Designing a minibinder against SphR

The target is the alkaline phosphatase synthesis transcriptional regulatory protein SphR, from Planctomycetia.

Target sequence: MEFGPPPRILLVEDEALLRRLVAQFLRGDGFDVVEAADGLLAVELFESEGPFDMVLLDLNLPGLPGVEVCRRIRKVEPSQPVMICSAAILDSHVESLTALGVQQFLTKPYHPEELLRRISVLLDGPDRAPGAAPPHRTPHSLRRPRAASHVLSNRDAID

Starting binder sequence: DPRIILEILREIKYLLIEIYQILKQLFKENGSEVSEEEKEEIEEIFEEAFEIVTEERRKVREEAEEEED

The two are predicted to dock like this:
Amino acid sequence: MEFGPPPRILLVEDEALLRRLVAQFLRGDGFDVVEAADGLLAVELFESEGPFDMVLLDLNLPGLPGVEVCRRIRKVEPSQPVMICSAAILDSHVESLTALGVQQFLTKPYHPEELLRRISVLLDGPDRAPGAAPPHRTPHSLRRPRAASHVLSNRDAID
Amino acid sequence: DPRIILEILREIKYLLIEIYQILKQLFKENGSEVSEEEKEEIEEIFEEAFEIVTEERRKVREEAEEEED
């Protein structure tokens, strides 16, 4: 069941170095990543390069604000899984985005393992994009033992 | 052991991403930004770790193929 096409992510982040680092990190963990540096490009790529299994969306974007990006994406695809990744997430942002059906929020700075864990939850959840591959079983990093302090519990090469 | 090295390098990449985010936040709170020189250093470290991981993965794959022969 782990032989489907890689999950496809639209990464929306305006800061060039962070965007490149996160994109490389995700690709190294088996994801197909399309990058957008601003909100208008994000909407354009969503429509022209889709479908996407999820969208990682910063709220503070040049051009089109992240909340408006989310609104436009949900207008085209009402069930599109979206995760918000932003340094400042105000109560008003949460209210607006929750009204659009978004339930996954990750505040910067985040640990990349937490990002991977939340991606796994979103891809396996009810908001999973139509036509997506069956639940991912890709990087061993998503299966880190919680209670064990084993430095030898690396299993990514075996999978 | 190459598999242990790959795990360590993966953790180093995680730390670099997290540290960069923290530095951006601290500099912004003090009215400044991470310099272009500092960004270049971070990117170079990340690229070097990525290349080492890629080469180590290639070695592990080649060793597995030899065992099948």

All structures here are computer models, and every effect on binding is an estimate that no experiment has checked.

We begin with Ala49→Ile, in the binder's second helix, where the alanine makes no lasting contact with the target. The result is a predicted gain, and this variant becomes the working design. The isoleucine has no steady partner on the target either, but the binder shifts: its Phe50 settles against target Gln24, and its Arg10 leaves target Ser141. The benefit is probably indirect, perhaps arising from how the binder's helices sit together.

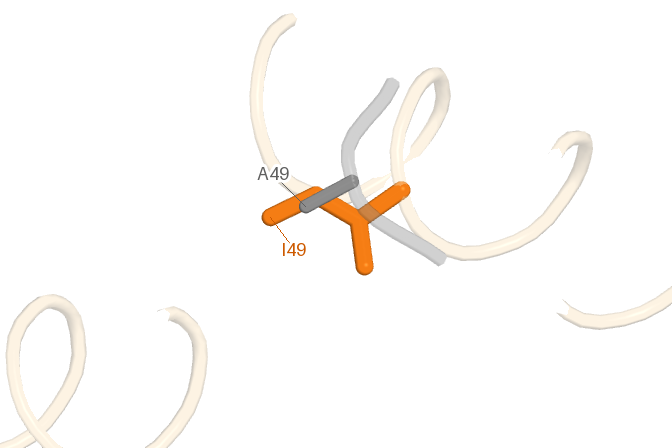
Ala49→Ile, with the old side chain in gray and the new in orange; target residues, blue in these close-ups, are too distant to appear here. Only one of the repeated predictions is pictured each time, with dashes for its possible hydrogen bonds; the text goes by what most predictions agree on, which may be fewer bonds.

Next is Ile42→Val, in the same helix, shortening a side chain that rests on target Leu17. Predicted binding is essentially unchanged, so we keep isoleucine. Valine still reaches Leu17, which suggests that the extra carbon adds little.

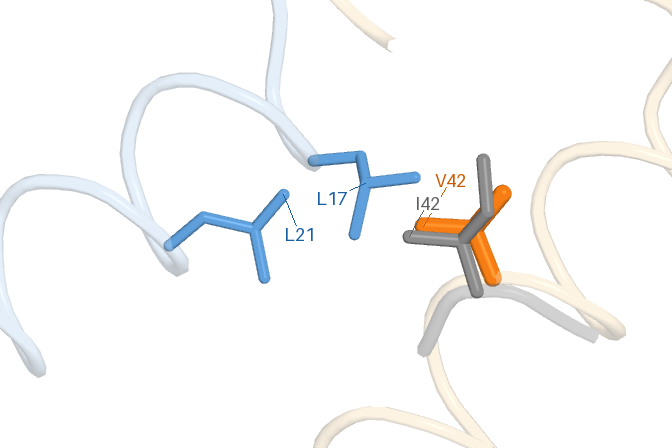
Ile42→Val beside target Leu17 and Leu21.

Now consider Gln21→Asn, in the first helix. The glutamine lies against target Pro109 and Tyr110 and forms a hydrogen bond with the Tyr110 backbone. This mutation brings a large predicted loss, and the variant cannot be placed on the target with confidence. Asparagine offers the same amide on a shorter stem, so a plausible reading is that it cannot reach the backbone of that loop.

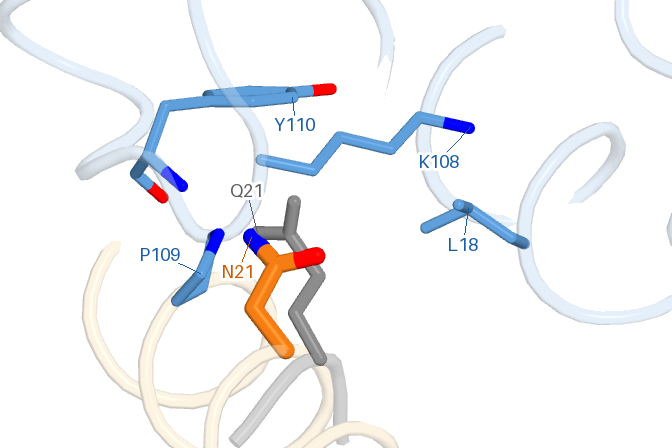
Gln21→Asn, overlaid on the earlier pose, with target Leu18, Lys108, Pro109 and Tyr110.

Arg57→Lys changes a second-helix residue that leans on target Gly28 and hydrogen-bonds to its backbone. The prediction hardly moves, and arginine stays. Lysine gives up the packing but keeps the hydrogen bond, so either long, positive side chain seems able to serve.

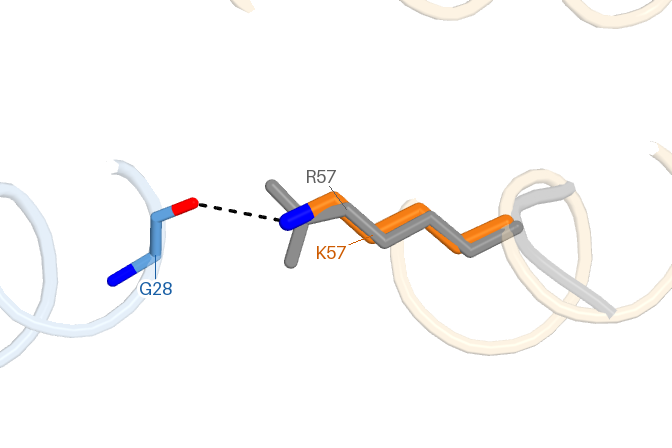
Arg57→Lys near target Gly28, with the old binder overlaid on the new pose.

Farther along that helix, Val60→Ala trims a residue with no regular target contact. The predicted effect is neutral, and we retain valine. Alanine also stays clear of the interface, so there is apparently little at stake here.

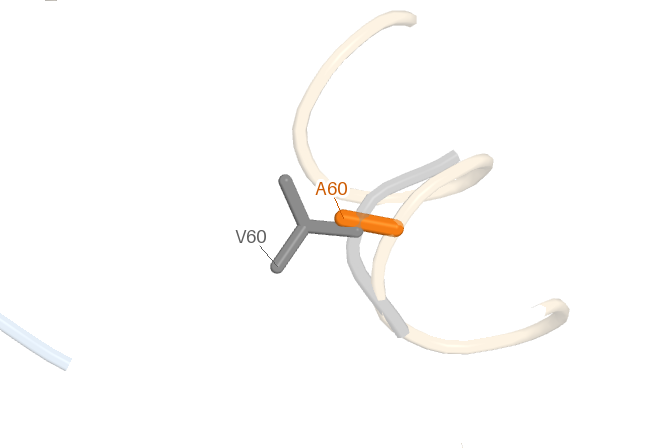
Val60→Ala, with the old binder overlaid on the new pose and no target residue in range.

We return to the first helix with Gln21→Pro, replacing the glutamine that meets target Pro109 and bonds to the Tyr110 backbone. The outcome is a predicted loss, again without a reliable pose. Proline has no side-chain amide and tends to disrupt helices. Taken with asparagine, it suggests that this position needs both glutamine's polar tip and its length, although without trustworthy structures we cannot explain why asparagine fares worse.

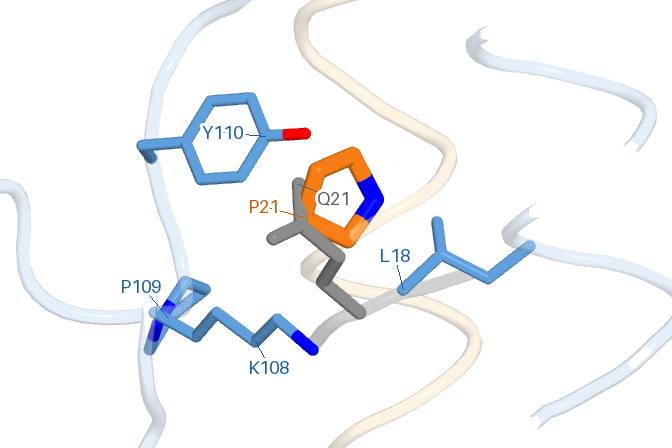
Gln21→Pro, overlaid on the earlier pose, with target Leu18, Lys108, Pro109 and Tyr110.

Tyr14→Trp enlarges a first-helix ring that touches target Phe25, His111, Pro112, Glu113 and Leu116. We see neither a predicted gain nor a loss, and tyrosine remains. In a shifted pose, tryptophan keeps these partners except Leu116, and binder Glu11 moves away from the like charge of target Glu113. A bigger ring seems to fit without offering any net advantage.

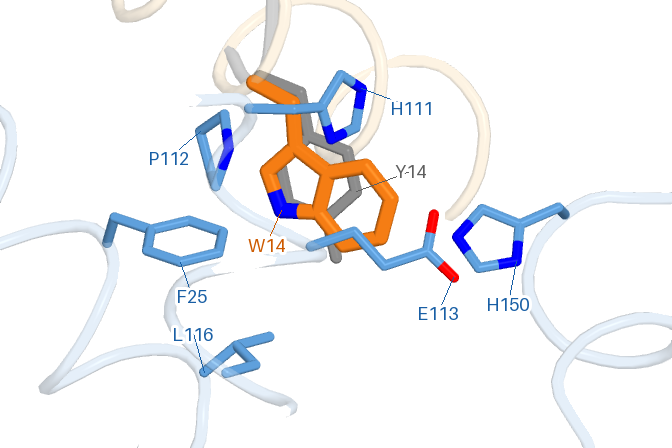
Tyr14→Trp among target Phe25, His111, Pro112, Glu113 and Leu116, with the old binder overlaid on the new pose.

In the second helix, Lys39→Pro replaces a side chain lying against target Leu17. Here we get a predicted loss. Proline makes no steady contact, and the binder moves: its Ile42 leaves Leu17, while its Glu43 loses a salt bridge to target Arg20 and approaches the negative Glu15. Binder Glu47 and Phe50 pick up target Leu17 and Leu21, respectively, but apparently cannot compensate. The missing lysine and proline's constraint on the backbone could both contribute.

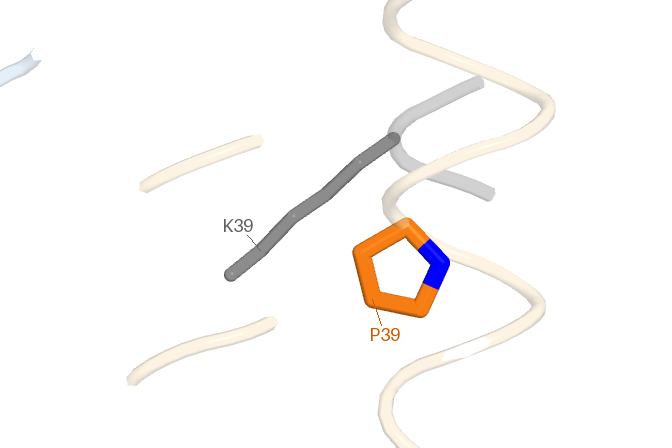
Lys39→Pro, with the old binder overlaid on the new pose and no target residue close enough to draw.

Glu18→Ser shrinks a first-helix residue that rests on target His111. Predicted binding holds level, so glutamate is kept. Serine only grazes Tyr110, His111 and Pro112, implying that the fuller contact with the histidine contributes little.

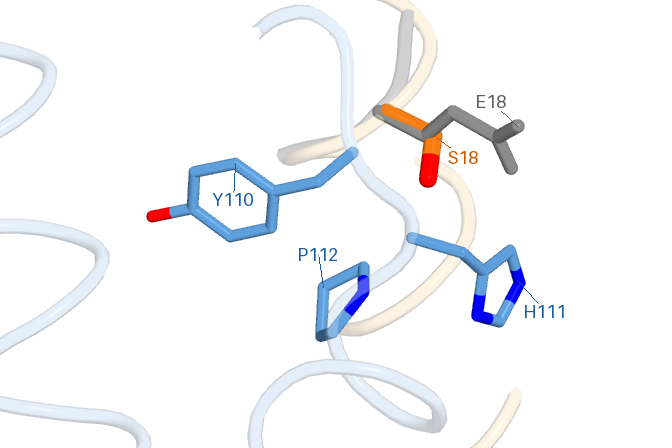
Glu18→Ser alongside target Tyr110, His111 and Pro112.

With Tyr20→Asn we alter a first-helix residue that covers target Glu15, Leu17 and Leu18 and hydrogen-bonds to Glu15. A predicted loss follows. Asparagine touches Leu17 and Leu21, but no longer Glu15 or Leu18. The pose shifts much as it does with proline at position 39, taking binder Lys39 and Ile42 off Leu17 and bringing binder Glu43 near Glu15. Tyrosine probably suits this spot because its ring covers the leucines while its hydroxyl reaches the glutamate.

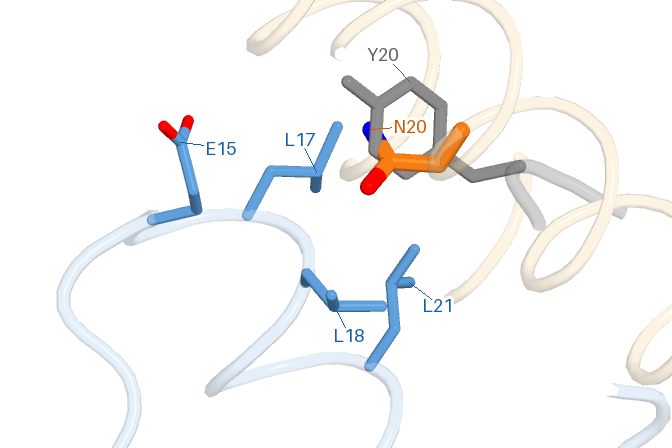
Tyr20→Asn with target Glu15, Leu17, Leu18 and Leu21.

Nearby, Ile22→Leu rearranges the branching of a side chain that meets target Pro109. This makes no real predicted difference, and isoleucine stays. Leucine meets the same proline, so the exact shape of this hydrophobic residue seems unimportant.

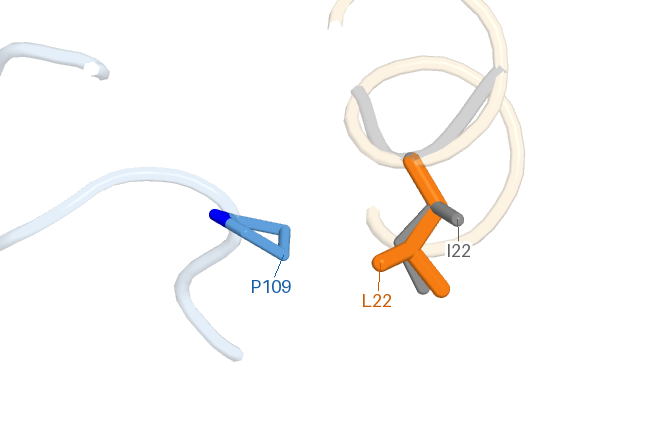
Ile22→Leu beside target Pro109, with the old binder overlaid on the new pose.

Tyr14→Met revisits the ring that sits against target Phe25, His111, Pro112, Glu113 and Leu116. The variant shows a large predicted gain and becomes the working design. Methionine keeps all of those partners but Leu116, just as tryptophan does, so the contacts alone do not explain the difference. One possibility is that a slender, flexible hydrophobic chain fits between Phe25 and Pro112 more comfortably than either rigid ring.

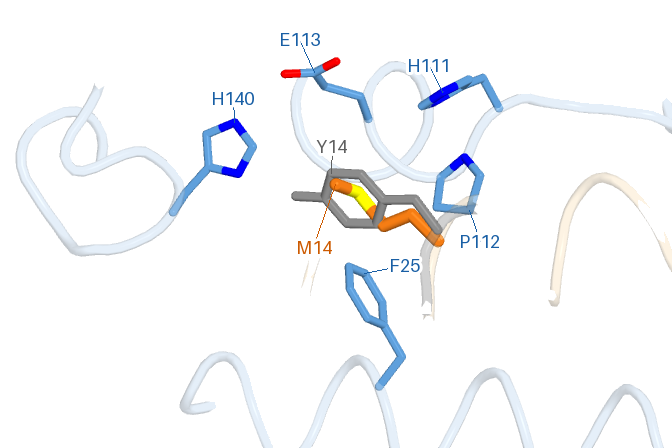
Tyr14→Met among target Phe25, His111, Pro112 and Glu113, with the old binder overlaid on the new pose.

On this background we try Tyr20→Asp, where the tyrosine still bonds to target Glu15 and covers Leu17 and Leu18. It comes out as a predicted loss. Aspartate touches only Leu17, and as the binder shifts, its Lys39 loses a salt bridge that the working design makes with Glu15. Binder Lys39 and Ile42 also leave Leu17, though Glu47 gains that leucine and target Arg20. A negative charge near Glu15 may be unwelcome, but neutral asparagine also loses, so the missing ring and hydroxyl are the likelier common cause.

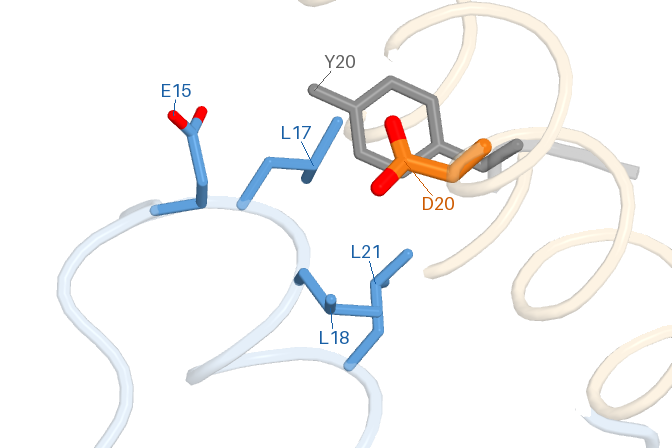
Tyr20→Asp with target Glu15, Leu17, Leu18 and Leu21.

Phe50→Ile changes a second-helix residue that, in the working design, only brushes target Gln24. The predicted loss is large. Isoleucine finds target Leu21, and binder Glu47 gains Leu17 and Arg20, but both Tyr20 and Lys39 of the binder lose their hold on target Glu15. The phenylalanine's own light contact cannot account for so much. Its ring may instead support the helix arrangement that keeps those other residues in place.

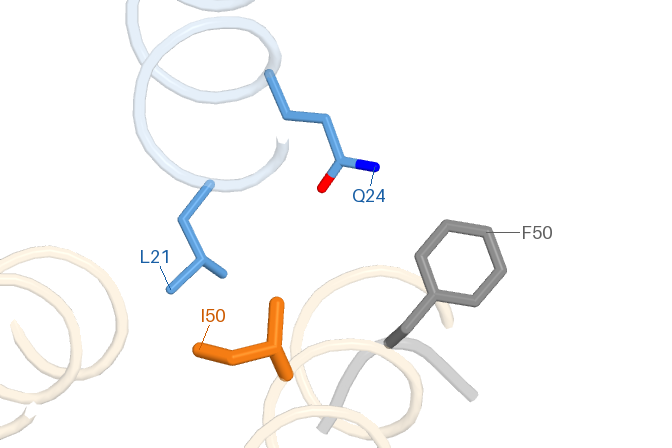
Phe50→Ile near target Leu21 and Gln24, with the old binder overlaid on the new pose.

Back in the first helix, Arg10→Ile replaces a residue that now forms a salt bridge with target Asp29. This gives a predicted loss. The pose shifts, and isoleucine makes only glancing contact with target Phe25. That slight hydrophobic touch seems a poor exchange for a charge pair.

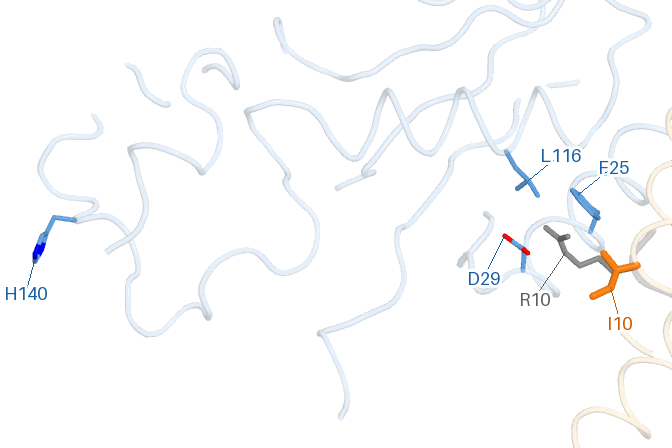
Arg10→Ile with target Phe25, Asp29, Leu116 and His140.

Glu43→Leu concerns a second-helix residue that lies on target Leu17 and pairs with target Arg20. The modeled result is a loss. Leucine scarcely reaches Leu17 and cannot make the salt bridge. In the shifted pose, binder Glu47 takes over both partners and Tyr20 gains target Leu21, but binder Lys39 and Ile42 leave Leu17, and Lys39 parts from target Glu15. The charge pair at position 43 probably helps align this end of the helix.

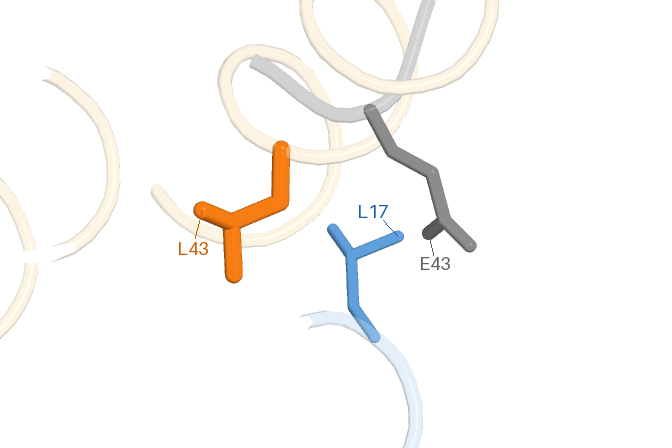
Glu43→Leu beside target Leu17.

Lys13→Met removes the charge from a first-helix residue that just skims target Phe25. We obtain a predicted gain, and this variant becomes the working design. Methionine itself touches Phe25 no more than lightly, but the pose adjusts so that binder Phe46 meets Phe25, Glu47 hydrogen-bonds to target Gln24, and Phe50 rests on target Gly28. An uncharged chain here may let the second helix settle more closely against the target.

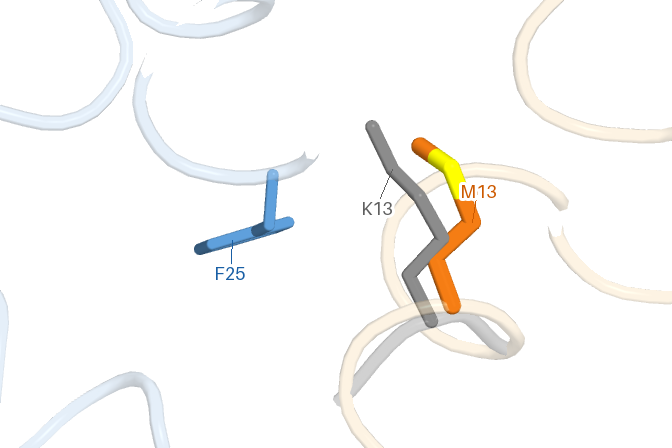
Lys13→Met near target Phe25, with the old binder overlaid on the new pose.

Glu51→Asp shortens a second-helix residue that has no consistent target partner. Predicted binding stays about where it is, so we keep glutamate. The pose shifts, but aspartate has no steady partner either, consistent with a position that matters little to the interface.

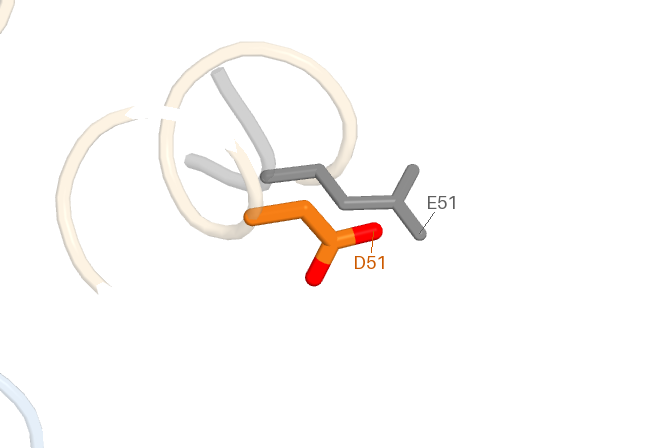
Glu51→Asp, with no target residue near enough to be shown.

The best design of the run therefore carries Ala49→Ile, Tyr14→Met and Lys13→Met. Its interface is modeled with confidence, and it shows a large predicted gain over the starting binder.

Final binder sequence: DPRIILEILREIMMLLIEIYQILKQLFKENGSEVSEEEKEEIEEIFEEIFEIVTEERRKVREEAEEEED

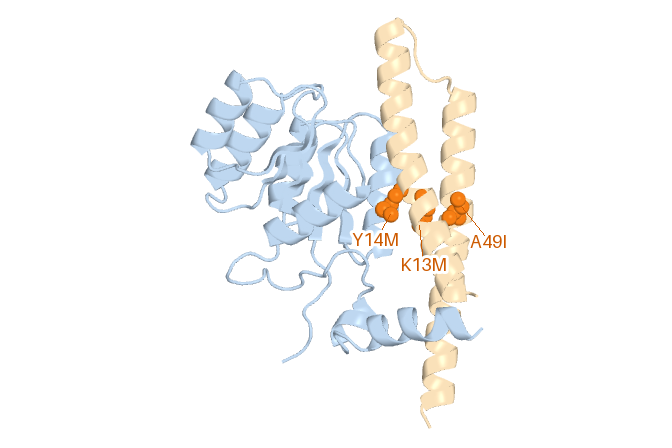
The whole final complex, with the target in pale blue, the binder in pale orange and the side chains that differ from the start as orange spheres.

So what does this target want from a binder? The predictions favor hydrophobic cover for the target's Leu17, Leu18, Leu21, Phe25 and Pro112. The binder supplies much of it through Met14, Ile17, Tyr20 and Phe46, although positions 17 and 46 are never varied here. At position 14, flexible methionine is favored over either ring tried. Position 20 does best with tyrosine, spanning the leucines and bonding to target Glu15, and position 21 with glutamine, long enough to reach the target's Tyr110 backbone.

Around that core, the predictions favor complementary charges: binder Arg10 against target Asp29, Glu43 against Arg20, and Lys39, along with the untested Lys24, against Glu15. They also favor binder Met13, Ile49 and Phe50, which touch the target lightly or not at all and probably help by positioning their neighbors. Binder positions 18, 22, 42, 51, 57 and 60 tolerate the changes tried. The things to avoid, on these predictions, are short polar residues at 20 or 21, proline at 21 or 39, isoleucine in place of the ring at 50, and trading the salt bridges at 10 or 43 for hydrophobic side chains.